Mutating a nanobody against FlgN

Target, the FlgN protein: MSRIWEEALAELLALERRIFRKFNETLGITRELAEAVDREDQVSVKMLLSSRQAPLLELQELNAAVELKRCDLSGEDEAAFDRLITEHGAPQTPAEKEVAEQMALNRRILEQLAELDRRVNEKLCREKSVYRKR

Starting nanobody, numbered sequentially along the chain: EVQLLESGGGEVQPGGSLRLSCAASGFTISDYILSWYRQAPGKQREWVSVILPSGSTKYAESVKGRFTISRDNAKNTLYLQMSSLRAEDTAVYYCTSSNYYSLGNPYPTRYWGQGTLVTVKP

Backbone model:
Amino acid sequence: MSRIWEEALAELLALERRIFRKFNETLGITRELAEAVDREDQVSVKMLLSSRQAPLLELQELNAAVELKRCDLSGEDEAAFDRLITEHGAPQTPAEKEVAEQMALNRRILEQLAELDRRVNEKLCREKSVYRKR
Amino acid sequence: EVQLLESGGGEVQPGGSLRLSCAASGFTISDYILSWYRQAPGKQREWVSVILPSGSTKYAESVKGRFTISRDNAKNTLYLQMSSLRAEDTAVYYCTSSNYYSLGNPYPTRYWGQGTLVTVKP
Repeated sequence: MSRIWEEALAELLALERRIFRKFNETLGITRELAEAVDREDQVSVKMLLSSRQAPLLELQELNAAVELKRCDLSGEDEAAFDRLITEHGAPQTPAEKEVAEQMALNRRILEQLAELDRRVNEKLCREKSVYRKR
Repeated sequence: EVQLLESGGGEVQPGGSLRLSCAASGFTISDYILSWYRQAPGKQREWVSVILPSGSTKYAESVKGRFTISRDNAKNTLYLQMSSLRAEDTAVYYCTSSNYYSLGNPYPTRYWGQGTLVTVKP
């Protein structure tokens, strides 16, 4: 394992940890949004949808940062990075395992967020379908 | 099912231009990170360019100022405009799309096209 690769893994882990924090922030807002939808509080729904935009944009930027880190690598390092982020191979070092563990945490939170987001959007679409939009 | 299909490769003289296309099906490109890679004979595959959902772009140093990545969301197509081509640009060019931590798919995924050959004659 080259020293350059170890540094790339450390940077990836830092990015994955920032993603974790933003997922938790977004999940918290989405839970509030789901409650506002359930009680038909249209003012809170509008406010919470707006509040959710910033952390969702930051998540998009963090996703991009992971891709851009991969683009800075070459040869065996790029291939190893790609295998790690696509989960096509098992982690082979303690540093890779630490990243893989953080990725697994992030995937679990995202699964919760995605399911809740789906249910909220279905309710919002159903409401629009019942009432013609102005 | 996701598919990426590259086209527009061919033979060109040094200093010439080509435009590569990558038609996507099975997903909407606007939410994906889209990239071009290339693999020259006997060499490892290398990154060429990326375009983000935001529209921001980045290029490998070897192609800056000569290549332009773009997309047409209405046609679901990614492009690479290549100009001032050199012999070292000879390679099979691949488009890719990736979805890292998205609400639609919580598993990181990356799709590859089949490639299109660009040959810059010496």

Every structure and binding outcome described here is computed, not measured.

1. The binder's K58, in CDR2, only grazes target L68 and D72. Would ordering K58R be expected to give a better binder than the starting design, which is the first template? No, an equivalent one. R58 rests against target L68, but this closer contact seems to add little by itself, and the mutation is not kept.

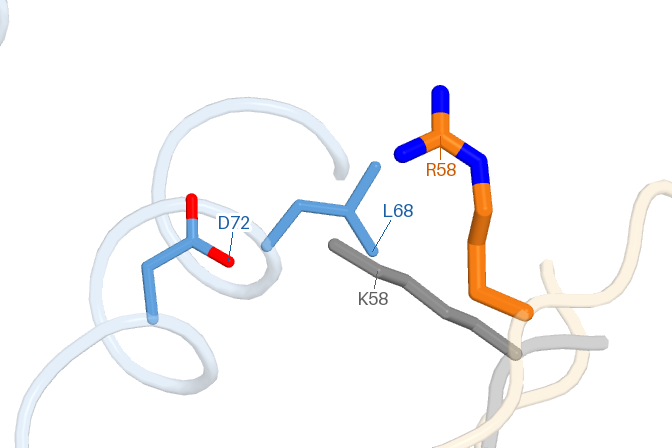
K58R beside target L68 and D72, with the old side chain gray, the new one orange and target residues blue. Each close-up shows one of several predicted models, with close polar atoms joined by dashes; a bond that most other predictions lack is treated as absent in the text.

2. Binder I33 lies against target E67. Binder Y100 hydrogen-bonds to target E16 and N63 and touches V66 and I85, while binder Y107 meets target R107 and bonds to E111. Is the I33W, Y100Q, Y107W mutant predicted to be a poorer binder than the template? Yes, far poorer. It cannot be placed reliably on the target. Disturbing three contact residues together may be too much, though no single mutation can be blamed.

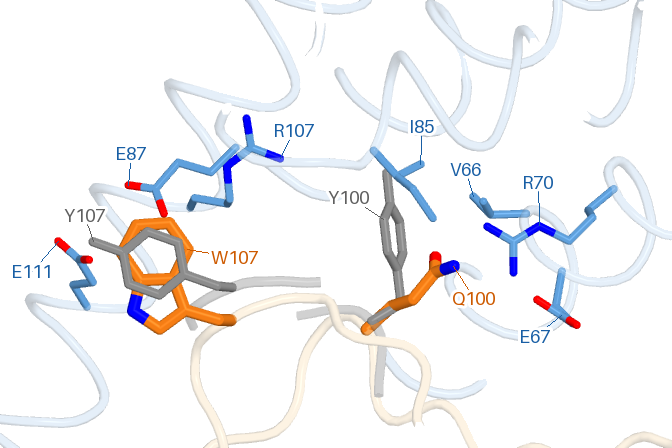
Y100Q and Y107W with target V66, E67, I85, R107 and E111.

3. Binder I33 and L52 touch target E67 and A64 respectively, and binder P108 skims target I85, T86 and E87. Is the I33T, L52Y, P108L mutant a stronger binder in the prediction? No, it is much weaker. No dependable binding arrangement emerges, so there are no new contacts to explain the loss.

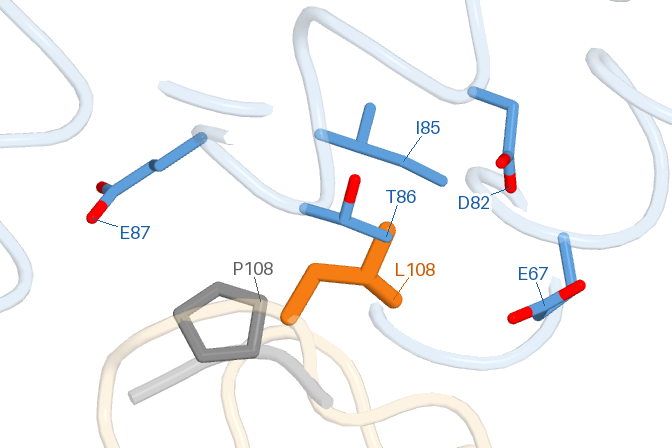
P108L, overlaid on the template's pose, near target I85, T86 and E87.

4. Binder P53 brushes target Q60, binder K58 grazes target L68 and D72, and binder G104 has no steady partner. Is the P53I, K58R, G104S mutant likely to gain or lose affinity? It is predicted to gain, and becomes the template. I53 settles against target Q60, R58 against target L68, and binder P108 against target I85. Closer packing may explain the gain. Since K58R alone is neutral, the other mutations or the combination probably matter.

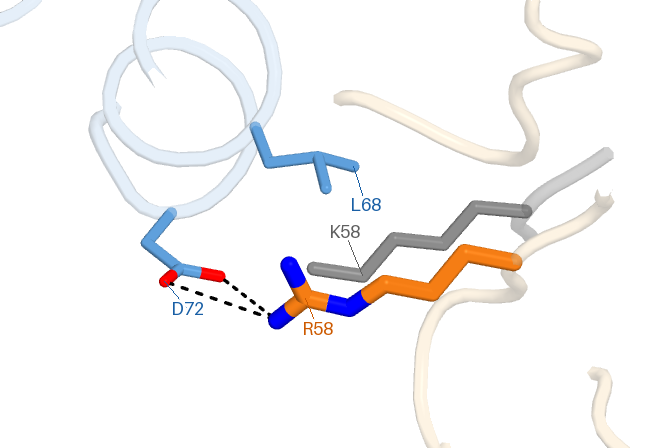
K58R with target L68 and D72.

5. Binder Y100 bonds to target E16 and N63 and covers V66 and I85. Binder R110 lies against the like-charged target R70 and forms salt bridges with target E78 and D82. Suppose Y100A and R110K were present: would the modelled binder become poorer? Yes, poorer. A100 scarcely reaches target N63, and K110 pairs with target E67 instead, still near R70. Binder Y107 also loses its bond to target E111. Losing the ring's packing and the original salt bridges may both contribute.

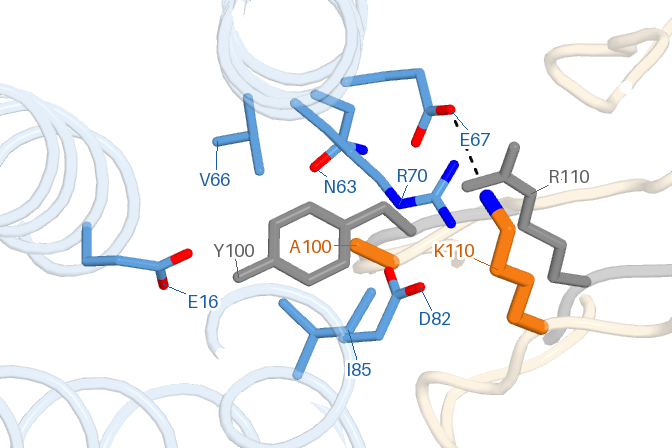
Y100A and R110K among target E16, N63, V66, E67, R70 and D82.

6. Binder S54 and S102 lightly touch target Q60 and L110 respectively, while binder R110 pairs with target E78 and D82. In what direction, if any, would S54L, S102Y and R110N move predicted binding? Downward. L54 gains contact with target L57, but Y102 only skims target Q60 and L110, and N110 hardly meets target R70, D82 and T86. A short, neutral asparagine cannot form salt bridges, which may outweigh the added packing.

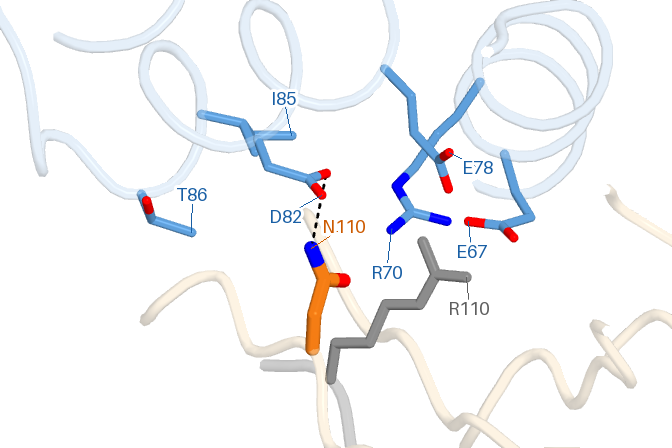
R110N near target R70, E78, D82 and T86.

7. Binder Y101, in CDR3, nestles against target I19, F23, N106 and L110, with hydrogen bonds to target E16 and, through the backbone, N63. Would ordering Y101D be expected to give a better binder? No, a far worse one. The mutant finds no convincing position on the target. Aspartate probably fails because it brings a negative charge into a largely hydrophobic patch beside the acidic target E16.

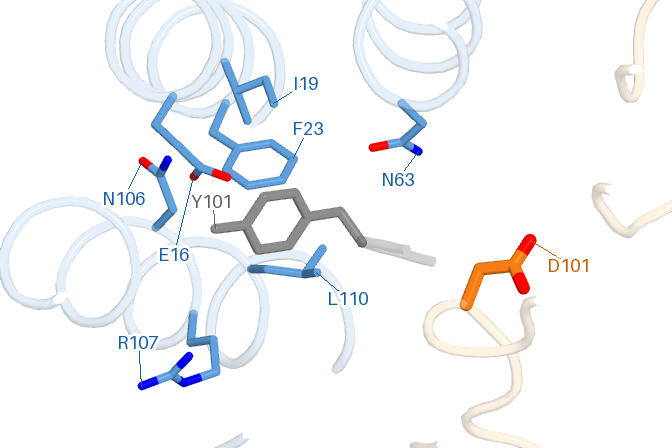
Y101D, overlaid on the template's pose, with target E16, I19, F23, N106 and L110.

8. Binder I53 contacts target Q60, binder L103 contacts target L113, and binder R110 bridges to target E78 and D82. Is the I53L, L103Y, R110W mutant computed to bind more poorly than the template? Yes, more poorly. L53 still meets target Q60, Y103 spreads over target L110, L113, A114 and D117, and W110 bonds to target E67 and touches T86. The broader aromatic contacts may fail to repay the lost charge pairing.

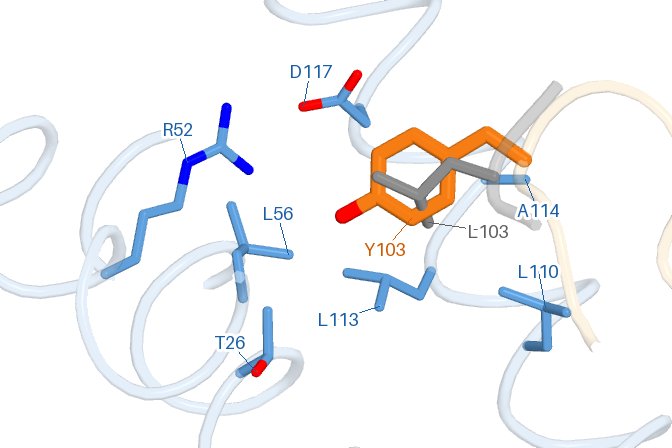
L103Y with target L56, L110, L113, A114 and D117.

9. Binder I53 sits against target Q60, and binder Y100 bonds to target E16 while leaning on N63, V66 and I85. Is the I53L, Y100D mutant predicted to be a stronger binder? No, a weaker one. L53 preserves the contact with target Q60, whereas D100 retains only a backbone hydrogen bond to target N63. The likelier cause is Y100D, which removes the ring and puts an acid near target E16, though it is not tested alone.

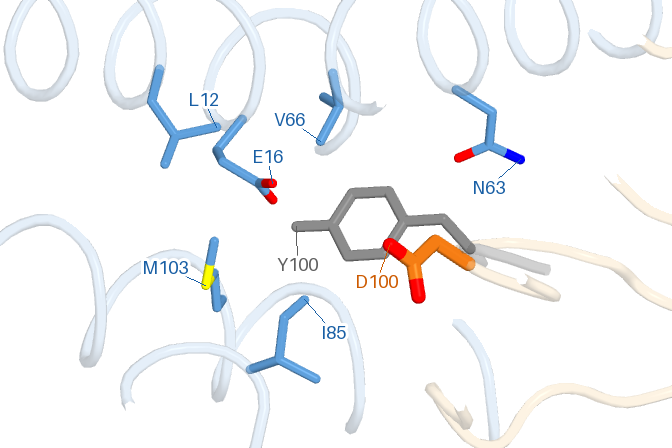
Y100D with target E16, N63, V66 and I85.

10. Binder Y100 bonds to target E16 and N63, binder S102 grazes target L110, and binder P106 rests on target L110 and E111. Is the Y100R, S102D, P106R mutant likely to gain or lose affinity? Probably neither: predicted affinity holds, and the template stays. R100 forms a salt bridge with target E16, D102 still grazes target L110, and R106 has no lasting contact. The new charge pair may offset the lost packing.

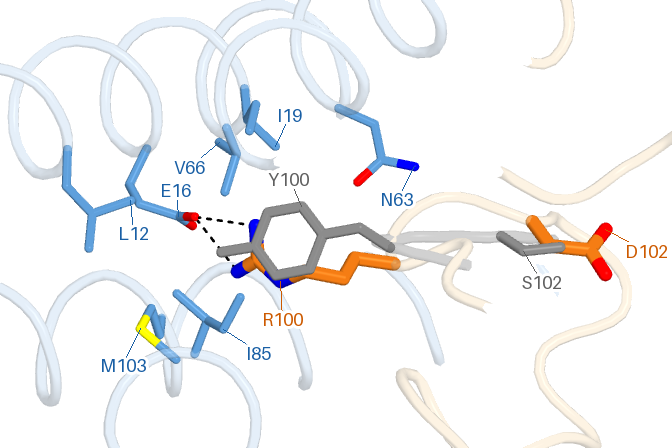
Y100R and S102D with target E16, I19, N63, V66 and I85.

11. Binder I33, in CDR1, lies on target E67, and binder R110 pairs with target E78 and D82. Suppose I33R and R110K were present: would the binder be expected to become poorer? Yes, much poorer. Its placement is too uncertain to read contacts from. Lysine keeps the charge but lacks arginine's broad hydrogen-bonding tip, and binder position 33 may not accommodate a long side chain; either could matter.

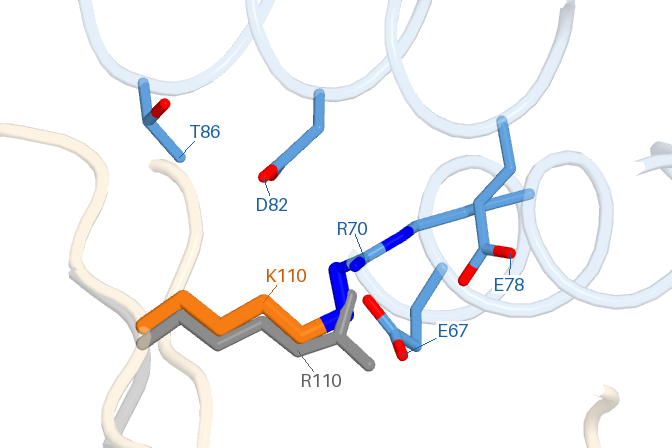
R110K near target E67, R70, E78 and D82.

12. Binder S98, in CDR3, hydrogen-bonds to target E67. In what direction, if any, would S98V move computed binding? Sharply upward, and this mutant becomes the template. V98 only brushes target E67 and T86, but its neighbors shift: binder Y100 gains target F81 and T86, and binder P108 gains a backbone bond to target H88. Some contacts go, including binder R110's bridge to target D82. Valine's own contacts do not explain the gain; its branched, nonpolar side chain may seat the loop better.

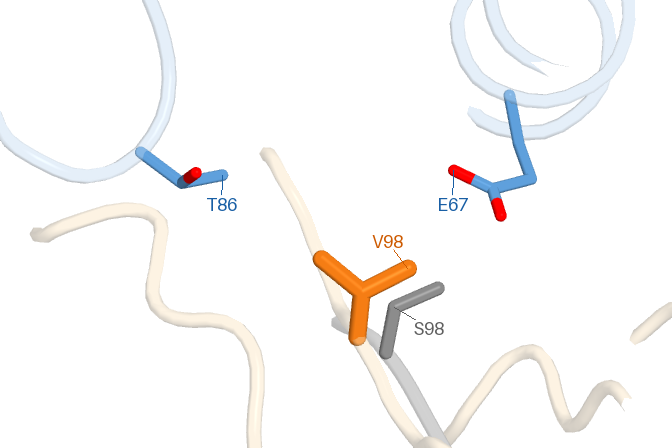
S98V with target E67 and T86.

13. Binder V50 skims target E67 and L68, binder Y101 covers target I19, F23 and L110, and binder R110 now pairs with target E67. Would ordering V50T, Y101L and R110A give a better predicted binder? No, a far worse one. No trustworthy complex is obtained. Removing the arginine's salt bridge is a plausible cause, but the effects of the threonine and leucine cannot be separated from it.

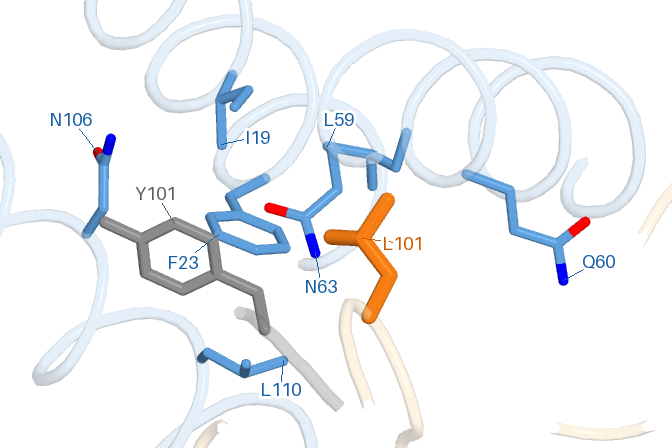
Y101L with target I19, F23, L59, N63 and L110.

14. Binder D31, in CDR1, has no consistent contact with the target. Is the D31T mutant modelled as a poorer binder than the template? No, as an equivalent one, and it is not carried forward. T31 likewise finds no partner, which probably explains the indifference, although binder Y100 loses touch with target T86.

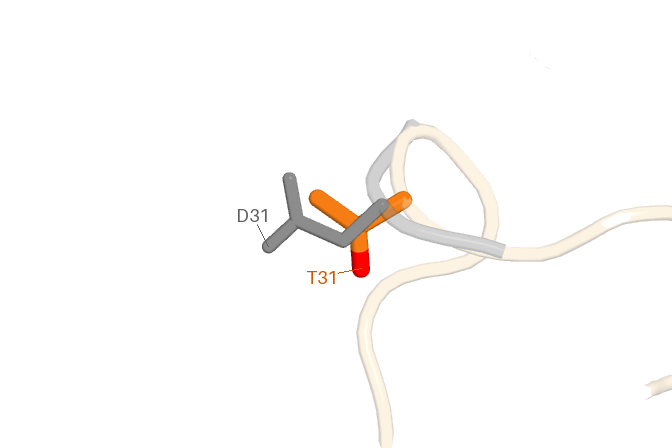
D31T, with no target residue close enough to draw.

15. Binder I33 touches target E67, while binder Y101 bonds to target E16 and N63 and covers I19, F23, N106 and L110. Is the I33V, Y101V mutant expected to be a stronger binder? No, it is predicted to bind about as well, and the template stays. V33 keeps target E67, V101 fits against target I19, F23, L59 and N63, and binder S35 gains a bond to target E67. Hydrophobic packing, perhaps helped by that bond, appears able to stand in for the tyrosine.

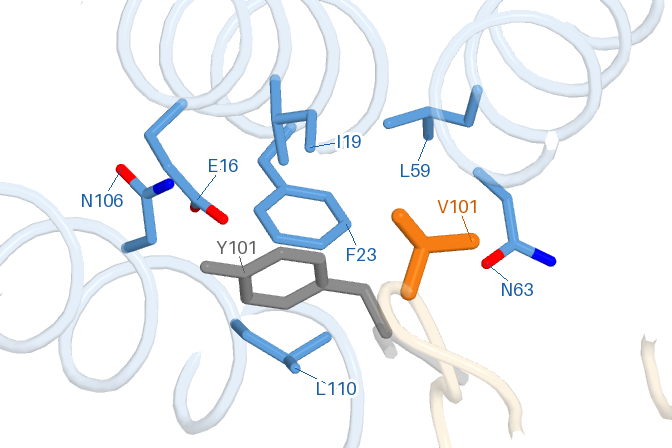
Y101V with target E16, I19, F23, L59 and N63.

16. Binder I53 meets target Q60, binder V98 brushes target E67 and T86, and binder Y101 occupies the patch around target I19 and F23. Is the I53W, V98F, Y101P mutant likely to gain or lose affinity? It is predicted to lose heavily. W53 and F98 lie against target Q60 and E67 respectively, but P101 only grazes target N63 and L110. Vacating the hydrophobic patch probably contributes, and proline may also distort the loop.

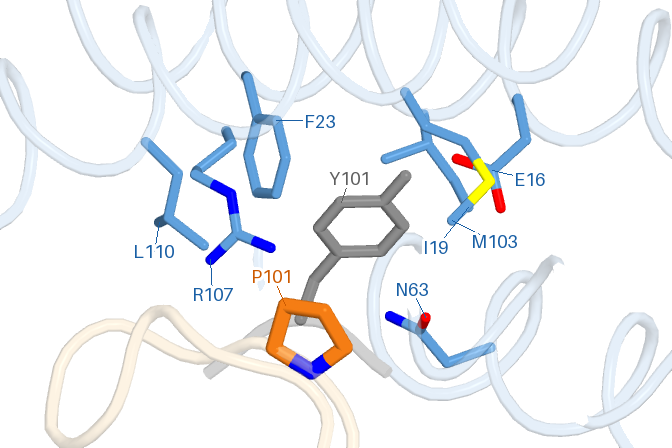
Y101P with target E16, I19, F23, N63 and L110.

17. Binder S56, in CDR2, has no steady partner, while binder P108 rests on target H88 and makes a backbone bond to it. Suppose S56G and P108I were present: would the predicted binder become poorer? No, better, and both mutations are kept. G56 makes no regular contact, I108 lightly touches target I85, T86, H88 and M103, and binder L103 gains target L56. Other packing on target I85 and T86 is lost, so the contacts do not clearly explain the improvement.

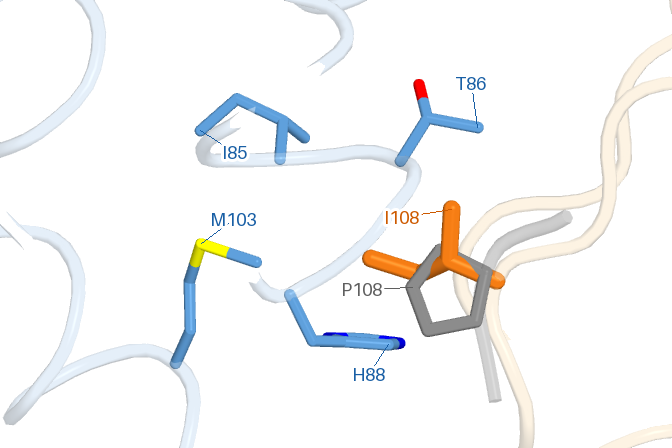
P108I with target I85, T86, H88 and M103.

The best design overall carries P53I, S56G, K58R, S98V, G104S and P108I. It is predicted to bind far better than the starting nanobody, with a confidently modelled interface.

Final sequence: EVQLLESGGGEVQPGGSLRLSCAASGFTISDYILSWYRQAPGKQREWVSVILISGGTRYAESVKGRFTISRDNAKNTLYLQMSSLRAEDTAVYYCTSVNYYSLSNPYITRYWGQGTLVTVKP

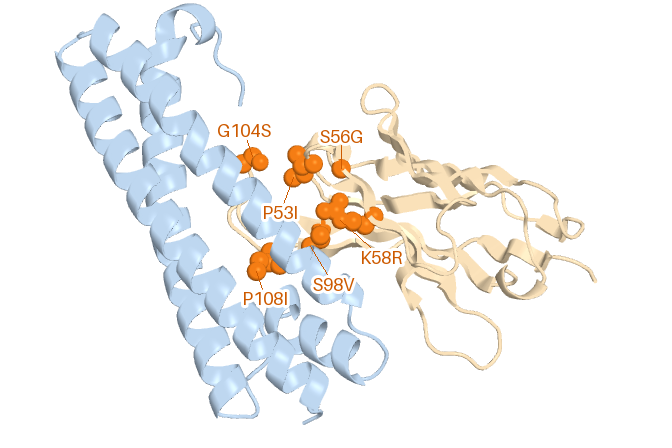
The final complex, with the target pale blue, the binder pale orange and side chains that differ from the start as orange spheres.

The predictions favor a binder whose CDR3 lays hydrophobic side chains along FlgN's helices. Binder position 101 should cover target I19 and F23, as tyrosine does, or valine alongside I33V. Position 100 suits tyrosine, which finally contacts target N63, V66, E67 and F81, although arginine paired with target E16 is tolerated in one combination. Binder position 110 appears to favor arginine near the target's acidic residues: every replacement fares worse, though none is tested alone. Valine at binder position 98 gives the clearest single gain.

Around this core, the favored design keeps a compact aliphatic residue at 33 against target E67, L103 against target L56 and L113, and Y107 bonded to target E111. Its framework Y37 and W47 meet target R70 and C71, and its CDR2 residues I53 and R58 meet target Q60 and L68. Binder G56 and I108 are favored as a pair. The predictions argue against aspartate at binder position 101 and, less certainly because other mutations accompany them, against proline there, small or acidic residues at 100, and bulky ones at 33.